# Reading a Nanobody Interface on a YbjN Domain-Containing Protein

The target is a YbjN domain-containing protein from Thermaceae; the sequence shown may be one domain of it. The binder is a nanobody, a small single-domain antibody. Everything said here about structure and binding is computed, not measured in a laboratory.

Target sequence: MVWQEQSLTPKQRLVYDLLRHVPGFRPFLDPEGNTVLLFKESGGEALALVGVGWQSEEAILVLQARVEGLGEFSPSLANAWNAAKRWPRAWVREGGVVLDFQVFLPGEVDVELLGSLLLPVLAGVGEFLSWAVERTREMPPVA

Starting nanobody: QVQLVESGGGLVQPGRSLRLSCAASGYTVSSYLMAWYRQAPGKQRELVASIDIDDDTFYADSVKGRFTISRDNGKNTVYLQMNSLKPEDTAVYYCNVNFNDYWGQGTQVTVSS

Computed backbone of the complex, before any changes:
């Protein structure tokens, strides 16, 4: 099926409808019905692709971002971010940095609750991008 | 399941051009963020270029002005046009959807005099 919107569950649709009405956001859907946002760092040096969806039979709201375009980003920088910020959590894997946020929401949810959870975390993704670019620029990449 | 098959790599002299192709099956390339990565021996895989659903592009600084990502929706294929190739561009190049963790074989590009 080419149009993913037609197959969304009610919980997936709530996330999509919430985020597509945020000014400046341009969400799209992936094949699994996750809502995806692309964040670009203002200097053009890094990207974050954020997926928002549901796991464990829709009992867990999951936000995960994959950060690209940073140079070497150490686990100690991730720890510094996590020690200073409530969300999202940062961790390092081969190929880059992952940000995430997960919360147990096993029942019906409303759009105001989703907004109260997701919007501060998404703002945190944007903050992380600026924060991380500044710190990897201060430590030149290994050649 | 998405299947992405890279092709078009080869051995070329510095200053020459190559065009890489990424044929997709199972999904429509215009509906997702599509990207090219590369990995040189002993180095981490790095993002080279991406094109989003609005055709907005991103390029790594090392390739800006030399590489162009594009897609042909009629052929369900994403391209990487690589001009003015340098020895530093030597790597295995991978196509990717939505920055996911699944990687194919890639296509080898070798730039050597």
């Amino acid at each position: 099926m080419v149009w993913q919107e037609q197959s969304l569950t009610p919980k997936q649709r709530l996330v999509y409808d919430l985020l597509r009405h945020v000014p400046g956001f341009r969400p799209f859907l992936d094949p699994e019905g996750n809502t995806v946002l692309l964040f670009k760092e203002s200097g053009g040096e890094a990207l974050a692709l954020v997926g928002v969806g549901w796991q464990s039979e829709e009992a867990i709201l999951v936000l995960q971002a994959r950060v690209e375009g940073l140079g070497e980003f150490s686990p100690s920088l991730a720890n510094a971010w996590n020690a200073a910020k409530r969300w999202p959590r940062a961790w390092v894997r081969e190929g880059g940095v992952v940000l995430d946020f997960q919360v147990f929401l096993p029942g019906e949810v409303d759009v105001e609750l989703l907004g109260s959870l997701l919007l501060p975390v998404l703002a945190g993704v944007g903050e992380f991008l600026s924060w991380a670019v500044e710190r990897t620029r201060e430590m030149p990449p290994v050649a | 399941q998405v299947q992405l098959v890279e092709s078009g790599g080869g051995l070329v002299q510095p200053g020459r051009s190559l065009r890489l192709s990424c044929a997709a099956s199972g999904y429509t390339v215009s509906s997702y963020l599509m990207a090219w990565y590369r990995q040189a021996p002993g180095k981490q895989r790095e993002l080279v270029a991406s094109i989003d659903i609005d055709d907005d592009t991103f390029y790594a600084d090392s390739v800006k002005g030399r590489f162009t990502i594009s897609r042909d929706n009629g052929k369900n294929t994403v391209y990487l046009q690589m001009n003015s190739l340098k020895p530093e561009d030597t790597a295995v190049y991978y196509c990717n959807v939505n920055f996911n963790d699944y990687w194919g074989q890639g296509t080898q590009v070798t730039v050597s005099s």

Residues are numbered sequentially along each chain, not by an antibody scheme.

The target site mixes greasy and charged surfaces. Its strands offer Phe28, Leu38, Leu47 and Leu49 beside Lys40, Arg66 and Glu68. Its loops add Arg26, Pro31, Glu45 and Arg93.

In the starting model, the binder's Phe99 packs against target Leu47, Leu49, Arg66 and Glu68, while binder Asp101 forms salt bridges with Arg66 and Arg93. Binder Leu33 rests on Leu38, and binder Tyr37 hydrogen-bonds to Glu68.

Each design below changes the incumbent, the best design so far. A design predicted to bind more tightly becomes the new incumbent; otherwise its changes are dropped.

## I53W, F99W, D101V

In the binder's CDR2, Ile53 packs on target Phe28. In CDR3, Phe99 covers Leu47, Leu49, Arg66 and Glu68, and Asp101 pairs with Arg66 and Arg93. Two side chains become tryptophan and the acid becomes valine. How should this design rank against the incumbent?

Prediction: far below it. The incumbent stays. The model finds no reliable placement for the new side chains. One likely factor is charge: valine cannot form a salt bridge with either arginine.

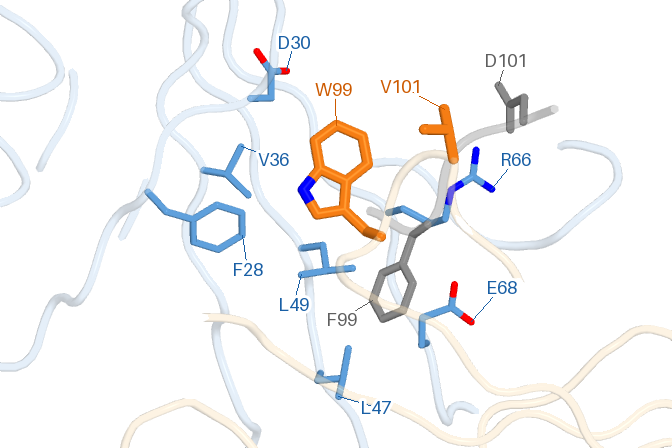
Close-up of F99W and D101V, with old side chains gray, new ones orange and target residues, including Leu47, Leu49, Arg66 and Glu68, blue. Here and below, any dashes link polar atoms that lie close in one sampled model; the description keeps to bonds found in a majority of the models.

## I53M, F58V

Binder Ile53 still sits on Phe28, and Phe58, also in CDR2, packs on target Glu45 and Leu47. Methionine and valine replace them. Can you tell whether this damages the interface?

Prediction: yes, binding likely suffers badly, and the incumbent stays. No trustworthy pose emerges, so the contacts cannot say which change matters more, or why.

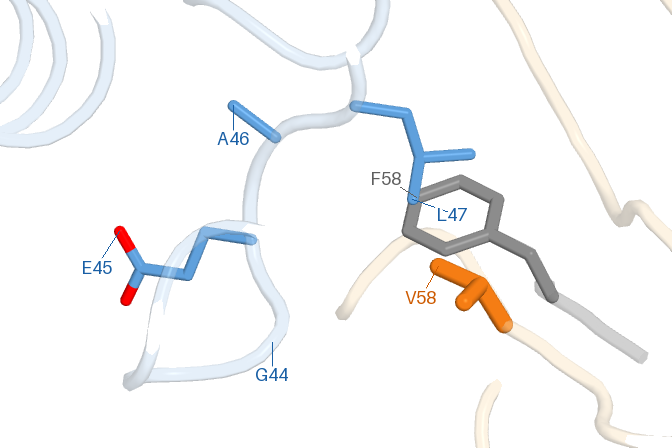
Close-up of F58V with target residues Gly44, Glu45, Ala46 and Leu47.

## S31A, D54L

Binder Ser31, in CDR1, only grazes target Phe28 and Leu29. Asp54, in CDR2, forms a salt bridge with Arg26. Is the effect of alanine and leucine here enhancing, neutral or detrimental?

Prediction: detrimental, by a plain margin. The incumbent stays. The pose is again unreliable, but leucine offers Arg26 neither charge nor a polar group, which probably hurts.

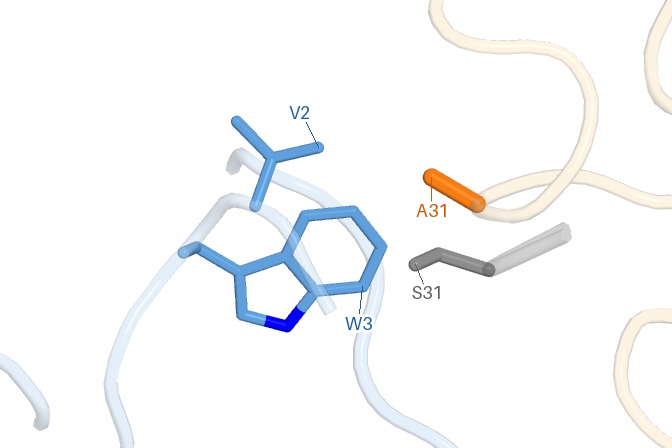
Close-up of S31A with target residues Val2 and Trp3.

## T28P, I53P, D54H

Binder Thr28, in CDR1, has no lasting target contact. Ile53 packs on Phe28 and Asp54 pairs with Arg26. Proline takes the first two positions and histidine the third. How does this design bind compared with the incumbent?

Prediction: much more tightly, so all three changes carry forward. Pro53 keeps the Phe28 contact. His54 gives up the salt bridge but packs on Arg26 and hydrogen-bonds to the backbone of Arg26 and Pro27. Those polar contacts may help, though the three changes cannot be separated.

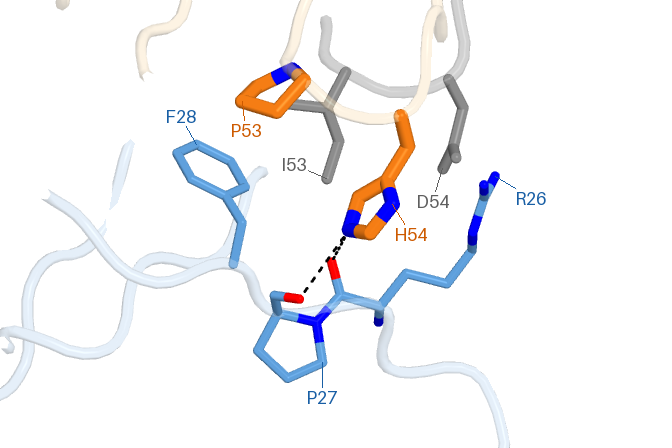
Close-up of D54H and I53P with target residues Arg26, Pro27 and Phe28.

## S50T, F58N

Binder Ser50, in CDR2, lightly touches target Leu47, on which Phe58 packs. Threonine and asparagine come in. Does this reduce binding?

Prediction: no, it increases it, and both changes are kept. Thr50 touches Leu47 as lightly as before. Asn58 still packs on Leu47 and now hydrogen-bonds to Lys40, so a polar side chain probably suits this spot beside a lysine. Binder Asp61 also gains a backbone hydrogen bond to Glu45, although the two acids sit close together.

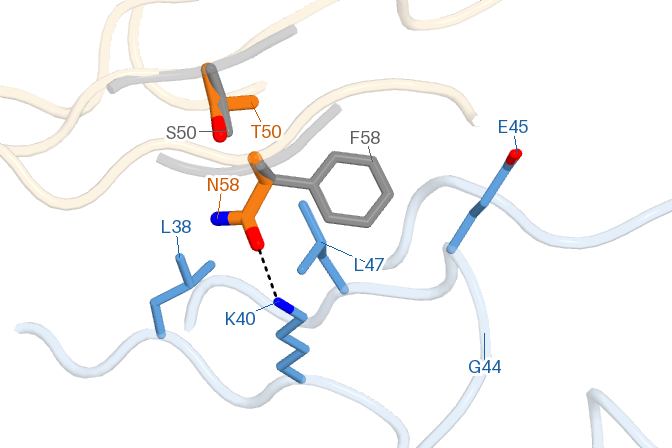
Close-up of F58N and S50T with target residues Leu38, Lys40, Gly44, Glu45 and Leu47.

## L33G, H54P

Binder Leu33, in CDR1, now packs on both Leu38 and Leu49. His54 packs on Arg26 and Phe28 and hydrogen-bonds to the backbone of Arg26 and Pro27. Glycine and proline replace them. Where should this design rank?

Prediction: far below the incumbent, which stays. No dependable pose is found. Glycine has no side chain to cover the leucines, and proline's cannot hydrogen-bond; either loss could contribute.

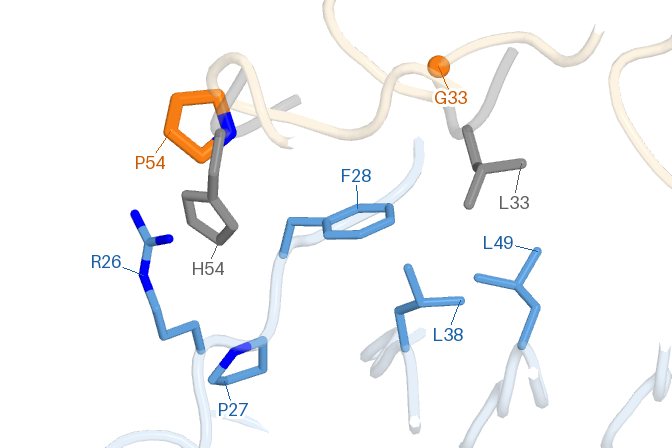
Close-up of H54P and L33G, laid onto the earlier design's pose, with target residues Arg26, Pro27, Phe28, Leu38 and Leu49.

## G26R, P28L, P53R

Binder Gly26 and Pro28, both in CDR1, make no steady contact, while Pro53 packs on Phe28. The new residues are arginine, leucine and arginine. Would you expect the interface to be damaged?

Prediction: yes, severely, so the incumbent stays. Yet Arg53 still packs on Phe28, and positions 26 and 28 remain without steady contacts. The one listed loss is a backbone hydrogen bond from binder Phe99 to Arg93. The contacts do not account for so large a drop.

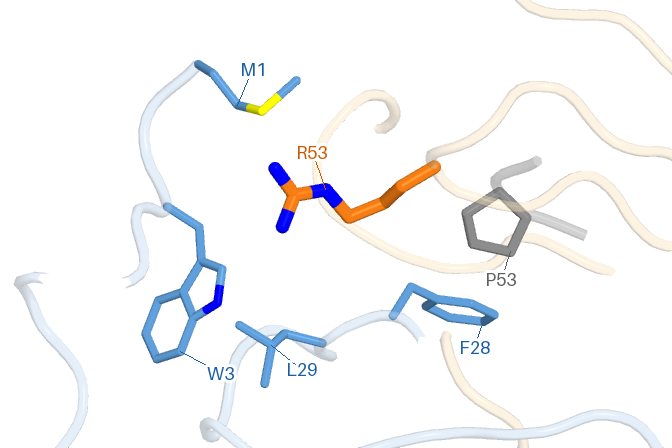
Close-up of P53R with target residues Met1, Trp3, Phe28 and Leu29.

## Y32S, N100S

Binder Tyr32, in CDR1, packs on target Pro31. Asn100, in CDR3, brushes Arg66. Both become serine. Is the effect enhancing, neutral or detrimental?

Prediction: enhancing, and both changes carry forward. Ser32 merely grazes Phe28 and Ser100 still brushes Arg66, but binder Tyr27 and Pro28 now pack on Pro31. The smaller Ser32 may leave room for these neighbors. Phe99 loses its backbone hydrogen bond to Arg93, so the gain is not without cost.

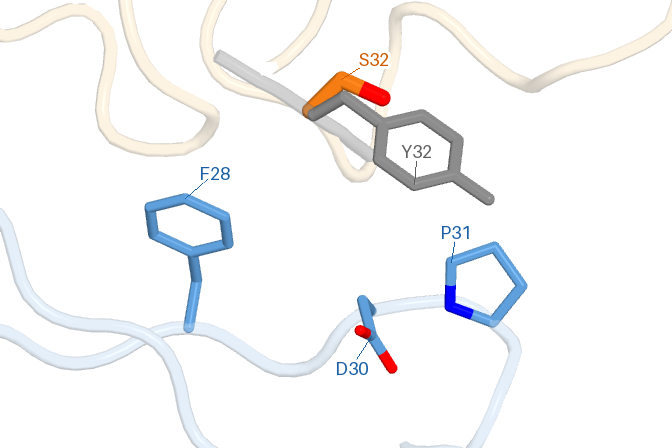
Close-up of Y32S with target residues Phe28, Asp30 and Pro31.

## P28T, H54A, N58Y

Binder Pro28 packs on Pro31. His54 packs on Arg26 and Pro27 and hydrogen-bonds to their backbone. Asn58 now only skims Leu38, Lys40 and Leu47. Threonine, alanine and tyrosine replace them. How does the result bind?

Prediction: much more weakly, leaving the incumbent in place. Tyr58 packs on Leu47, but Thr28 loses Pro31, as does the unchanged Ser31, and Ala54 just grazes Arg26. Losing histidine's polar contacts is a likely part of the cost.

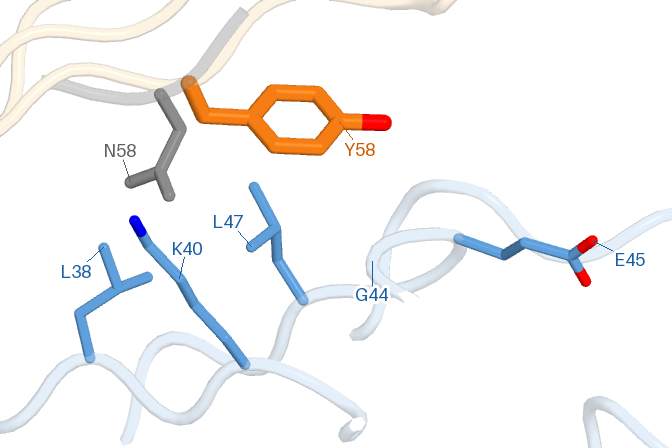
Close-up of N58Y with target residues Leu38, Lys40, Gly44, Glu45 and Leu47.

## S32Y, N58R, D101E

Binder Ser32 grazes Phe28, Asn58 skims Leu38, Lys40 and Leu47, and Asp101 bridges Arg66 and Arg93. Tyrosine, arginine and glutamate take over. Does binding fall?

Prediction: yes, by a large margin. The incumbent stays. Tyr32 packs on Pro31, but Pro28 no longer does. Glu101 keeps its salt bridge with Arg93 and loses the one with Arg66. Arg58 packs on Lys40 and Leu47, where its positive charge probably repels the lysine.

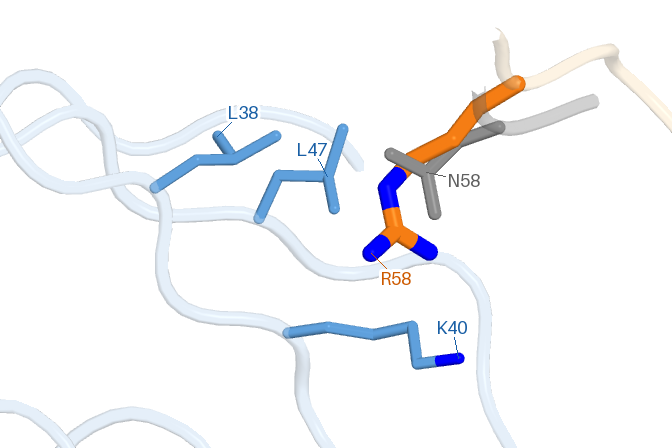
Close-up of N58R with target residues Leu38, Lys40 and Leu47.

## Y27N, N58L, N98Y

Binder Tyr27, in CDR1, packs on Pro31 and hydrogen-bonds to Glu32. Asn58 makes its light contacts, and Asn98, in CDR3, packs on Leu49. Asparagine, leucine and tyrosine are the replacements. How should this design rank?

Prediction: far below the incumbent, which stays. Tyr98 keeps Leu49 and adds packing and a hydrogen bond to Glu68, while Leu58 packs on Lys40 and Leu47. Against that, Asn27 hardly reaches Pro31, Pro28 and Ser31 lose it, and Phe99 loses Leu47. The weakened Pro31 patch may outweigh the gains.

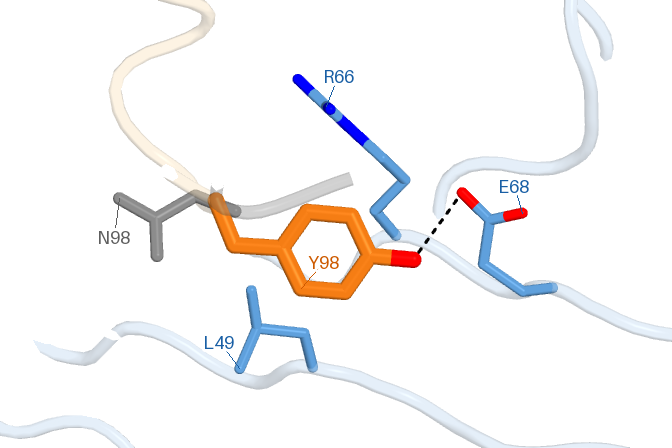
Close-up of N98Y with target residues Leu49, Arg66 and Glu68.

## N58Y, F99T

Binder Asn58 makes only light contacts. Phe99 packs on Leu47, Leu49, Arg66 and Glu68, and its backbone hydrogen-bonds to Arg66. Tyrosine and threonine step in. Is the interface harmed?

Prediction: yes, binding likely drops sharply, and the incumbent stays. Tyr58 packs on Lys40 and hydrogen-bonds to the backbone of Gly44. Thr99 keeps the backbone bond but no longer packs on Leu47 or Arg66, probably because it is too small to cover the same surface.

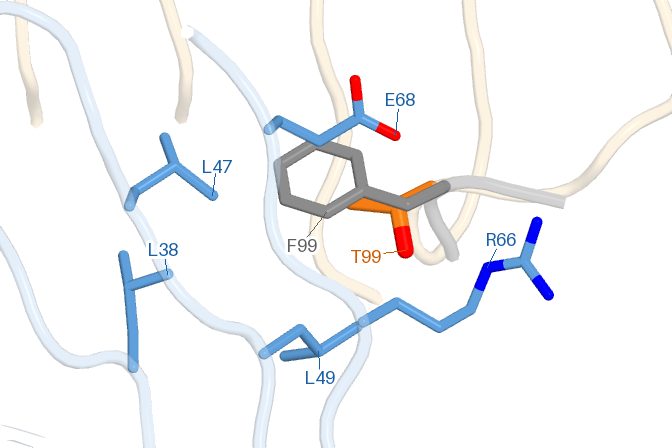
Close-up of F99T with target residues Leu38, Leu47, Leu49, Arg66 and Glu68.

## S31F, F99I

Binder Ser31 packs on Pro31, and Phe99 holds its broad contact. Phenylalanine enters at 31 and isoleucine at 99. Enhancing, neutral or detrimental?

Prediction: strongly detrimental; the incumbent stays. Phe31 reaches Trp3 as well as Pro31. Ile99 still packs on Leu49, Arg66 and Glu68 but loses Leu47 and the backbone bond to Arg66. Isoleucine is greasy too, but probably does not replace the flat aromatic ring.

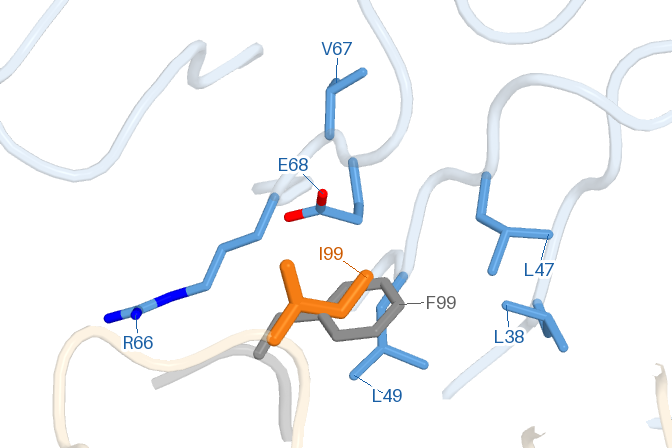
Close-up of F99I with target residues Leu38, Leu47, Leu49, Arg66, Val67 and Glu68.

## S32L, L33W, N98K

Binder Ser32 grazes Phe28, Leu33 packs on Leu38 and Leu49, and Asn98 packs on Leu49. They become leucine, tryptophan and lysine. How does this design compare in binding?

Prediction: it binds far more weakly, so the incumbent stays. The model cannot settle on a pose, and the contacts give no explanation. Tryptophan's extra bulk is one possible problem.

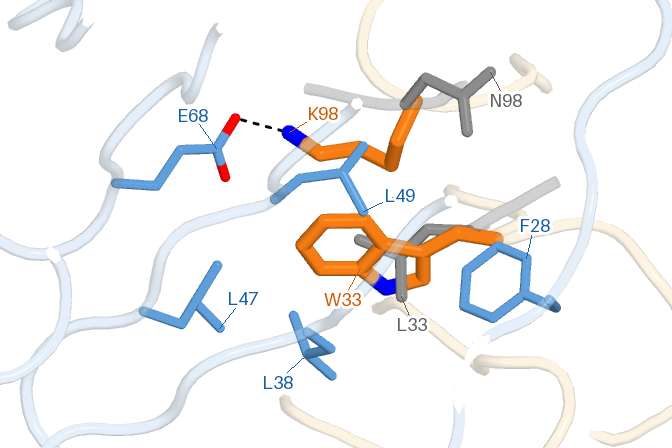
Close-up of L33W and N98K with target residues Phe28, Leu38, Leu47, Leu49 and Glu68.

## L33Y, N58L, F99G

The same Leu33 contacts are at stake, with Asn58's light touches and Phe99's broad packing. Tyrosine, leucine and glycine replace them. Does this reduce binding?

Prediction: yes, greatly. The incumbent stays. Tyr33 keeps both leucines and adds Phe28, and Leu58 packs on Lys40 and Leu47. Gly99, however, barely meets Leu49 and Arg66; with no side chain, it probably leaves a gap those gains do not fill.

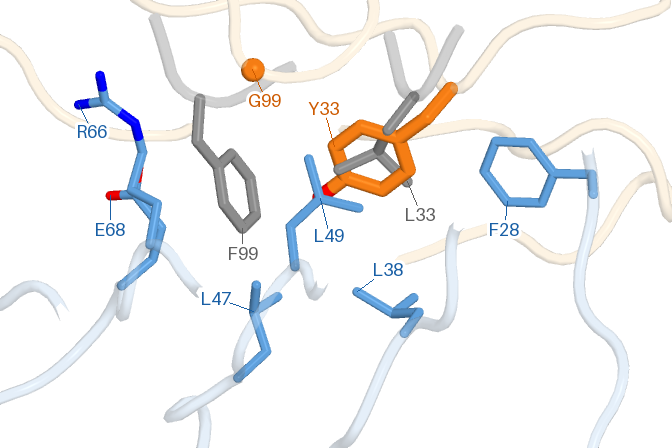
Close-up of F99G and L33Y with target residues Phe28, Leu38, Leu47, Leu49, Arg66 and Glu68.

## T50A, H54F, D56Q

Binder Thr50 lightly touches Leu38 and Leu47. His54 packs on Arg26 and Pro27 and hydrogen-bonds to their backbone, while Asp56, in CDR2, forms a salt bridge with Arg26. Alanine, phenylalanine and glutamine come in. Where does this design rank?

Prediction: below the incumbent, which stays. Phe54 packs on Arg26, Pro27 and Phe28, but its hydrogen bonds are gone. Ala50 loses steady contact, and Gln56 only grazes Arg26. Glutamine has no charge to pair with the arginine, a likely contributor.

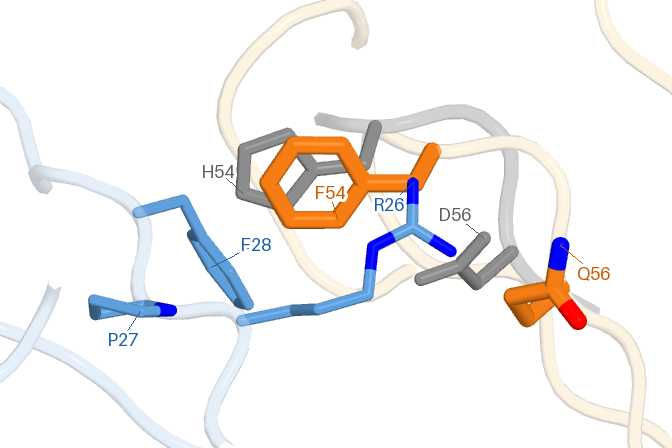
Close-up of H54F and D56Q with target residues Arg26, Pro27 and Phe28.

## H54R, D101H

Binder His54 keeps its contacts with Arg26 and Pro27, and Asp101 its salt bridges with Arg66 and Arg93. Arginine and histidine replace them. Can you tell whether the interface suffers?

Prediction: yes, binding likely weakens, and the incumbent stays. Arg54 packs on Arg26 and hydrogen-bonds to the backbone of Pro27, while Phe99 gains Leu38. His101 barely touches its two arginines. Losing the negative charge there probably costs more than the new packing returns.

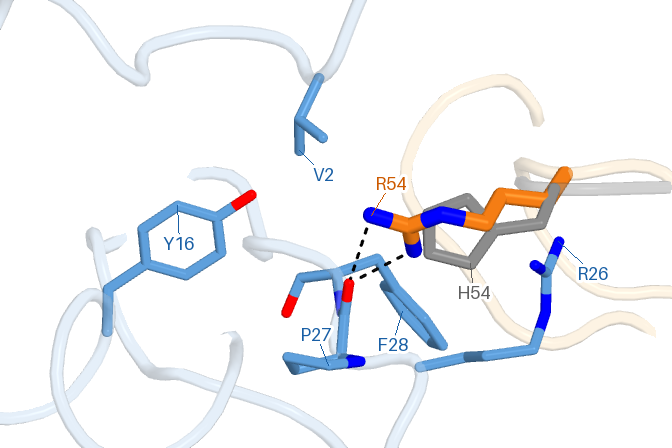
Close-up of H54R with target residues Val2, Tyr16, Arg26, Pro27 and Phe28.

## Y27L, N58D, N98D

Binder Tyr27 packs on Pro31 and hydrogen-bonds to Glu32, Asn58 makes light contacts, and Asn98 packs on Leu49. Leucine and two aspartates replace them. What is the likely effect on affinity?

Prediction: detrimental, by a plain margin, so the incumbent stays. Asp98 still packs on Leu49, Asp58 skims Lys40 and Leu47, and Phe99 gains Leu38. Leu27 loses steady contact altogether; its side chain cannot hydrogen-bond to Glu32, which may be part of the cost.

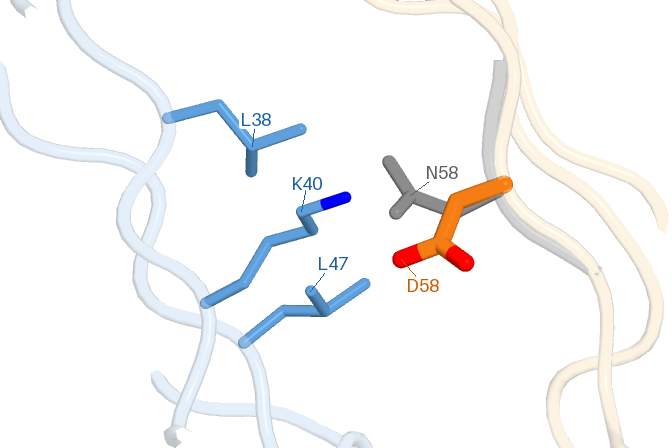
Close-up of N58D with target residues Leu38, Lys40 and Leu47.

## The best design

The overall best is the design with T28P, S50T, Y32S, I53P, D54H, F58N and N100S together. It is predicted to bind far more tightly than the starting nanobody.

Final nanobody: QVQLVESGGGLVQPGRSLRLSCAASGYPVSSSLMAWYRQAPGKQRELVATIDPHDDTNYADSVKGRFTISRDNGKNTVYLQMNSLKPEDTAVYYCNVNFSDYWGQGTQVTVSS

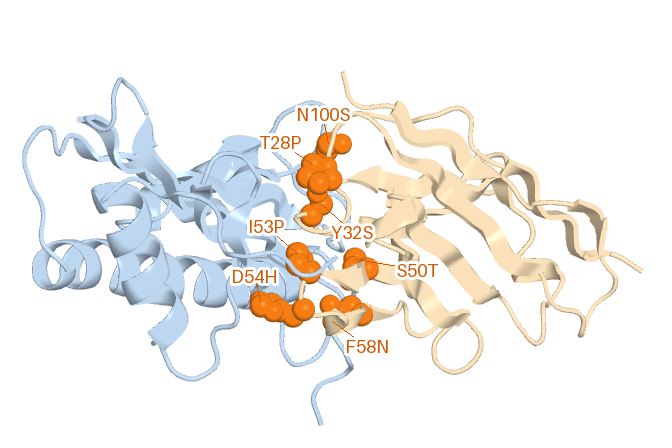
The whole final complex, with the target pale blue, the binder pale orange and the side chains that differ from the start shown as orange spheres.

## What this target wants from a binder

Changes always came in groups, so these lessons are what the predictions favor, not proof about single residues.

At the center, the predictions favor a phenylalanine at binder position 99, over Leu47, Leu49, Arg66 and Glu68. Tryptophan, threonine, isoleucine and glycine all appeared in much weaker designs. Leucine at 33 suits Leu38 and Leu49; glycine, tryptophan and tyrosine fared badly in their groups, even though tyrosine kept the contacts. Asparagine at 98 is the safest choice beside Leu49.

The target's arginines call for acids. Aspartate at 101 serves Arg66 and Arg93, and neither valine, histidine nor the longer glutamate appeared in a successful design. Aspartate at 56 pairs with Arg26. At 54, histidine is favored for its polar contacts with Arg26 and Pro27; leucine, proline, alanine, phenylalanine and arginine all featured in weaker designs.

Near Pro31, the favored set is tyrosine at 27, proline at 28, and serine at 31 and 32. Proline at 53 goes with Phe28, and asparagine at 58 with Lys40 and Leu47.

Avoid adding positive charge beside Lys40 or Arg26, removing the acids that face arginines, or shrinking Phe99. Be wary, too, of counting contacts: several designs gained packing and were still predicted to bind worse.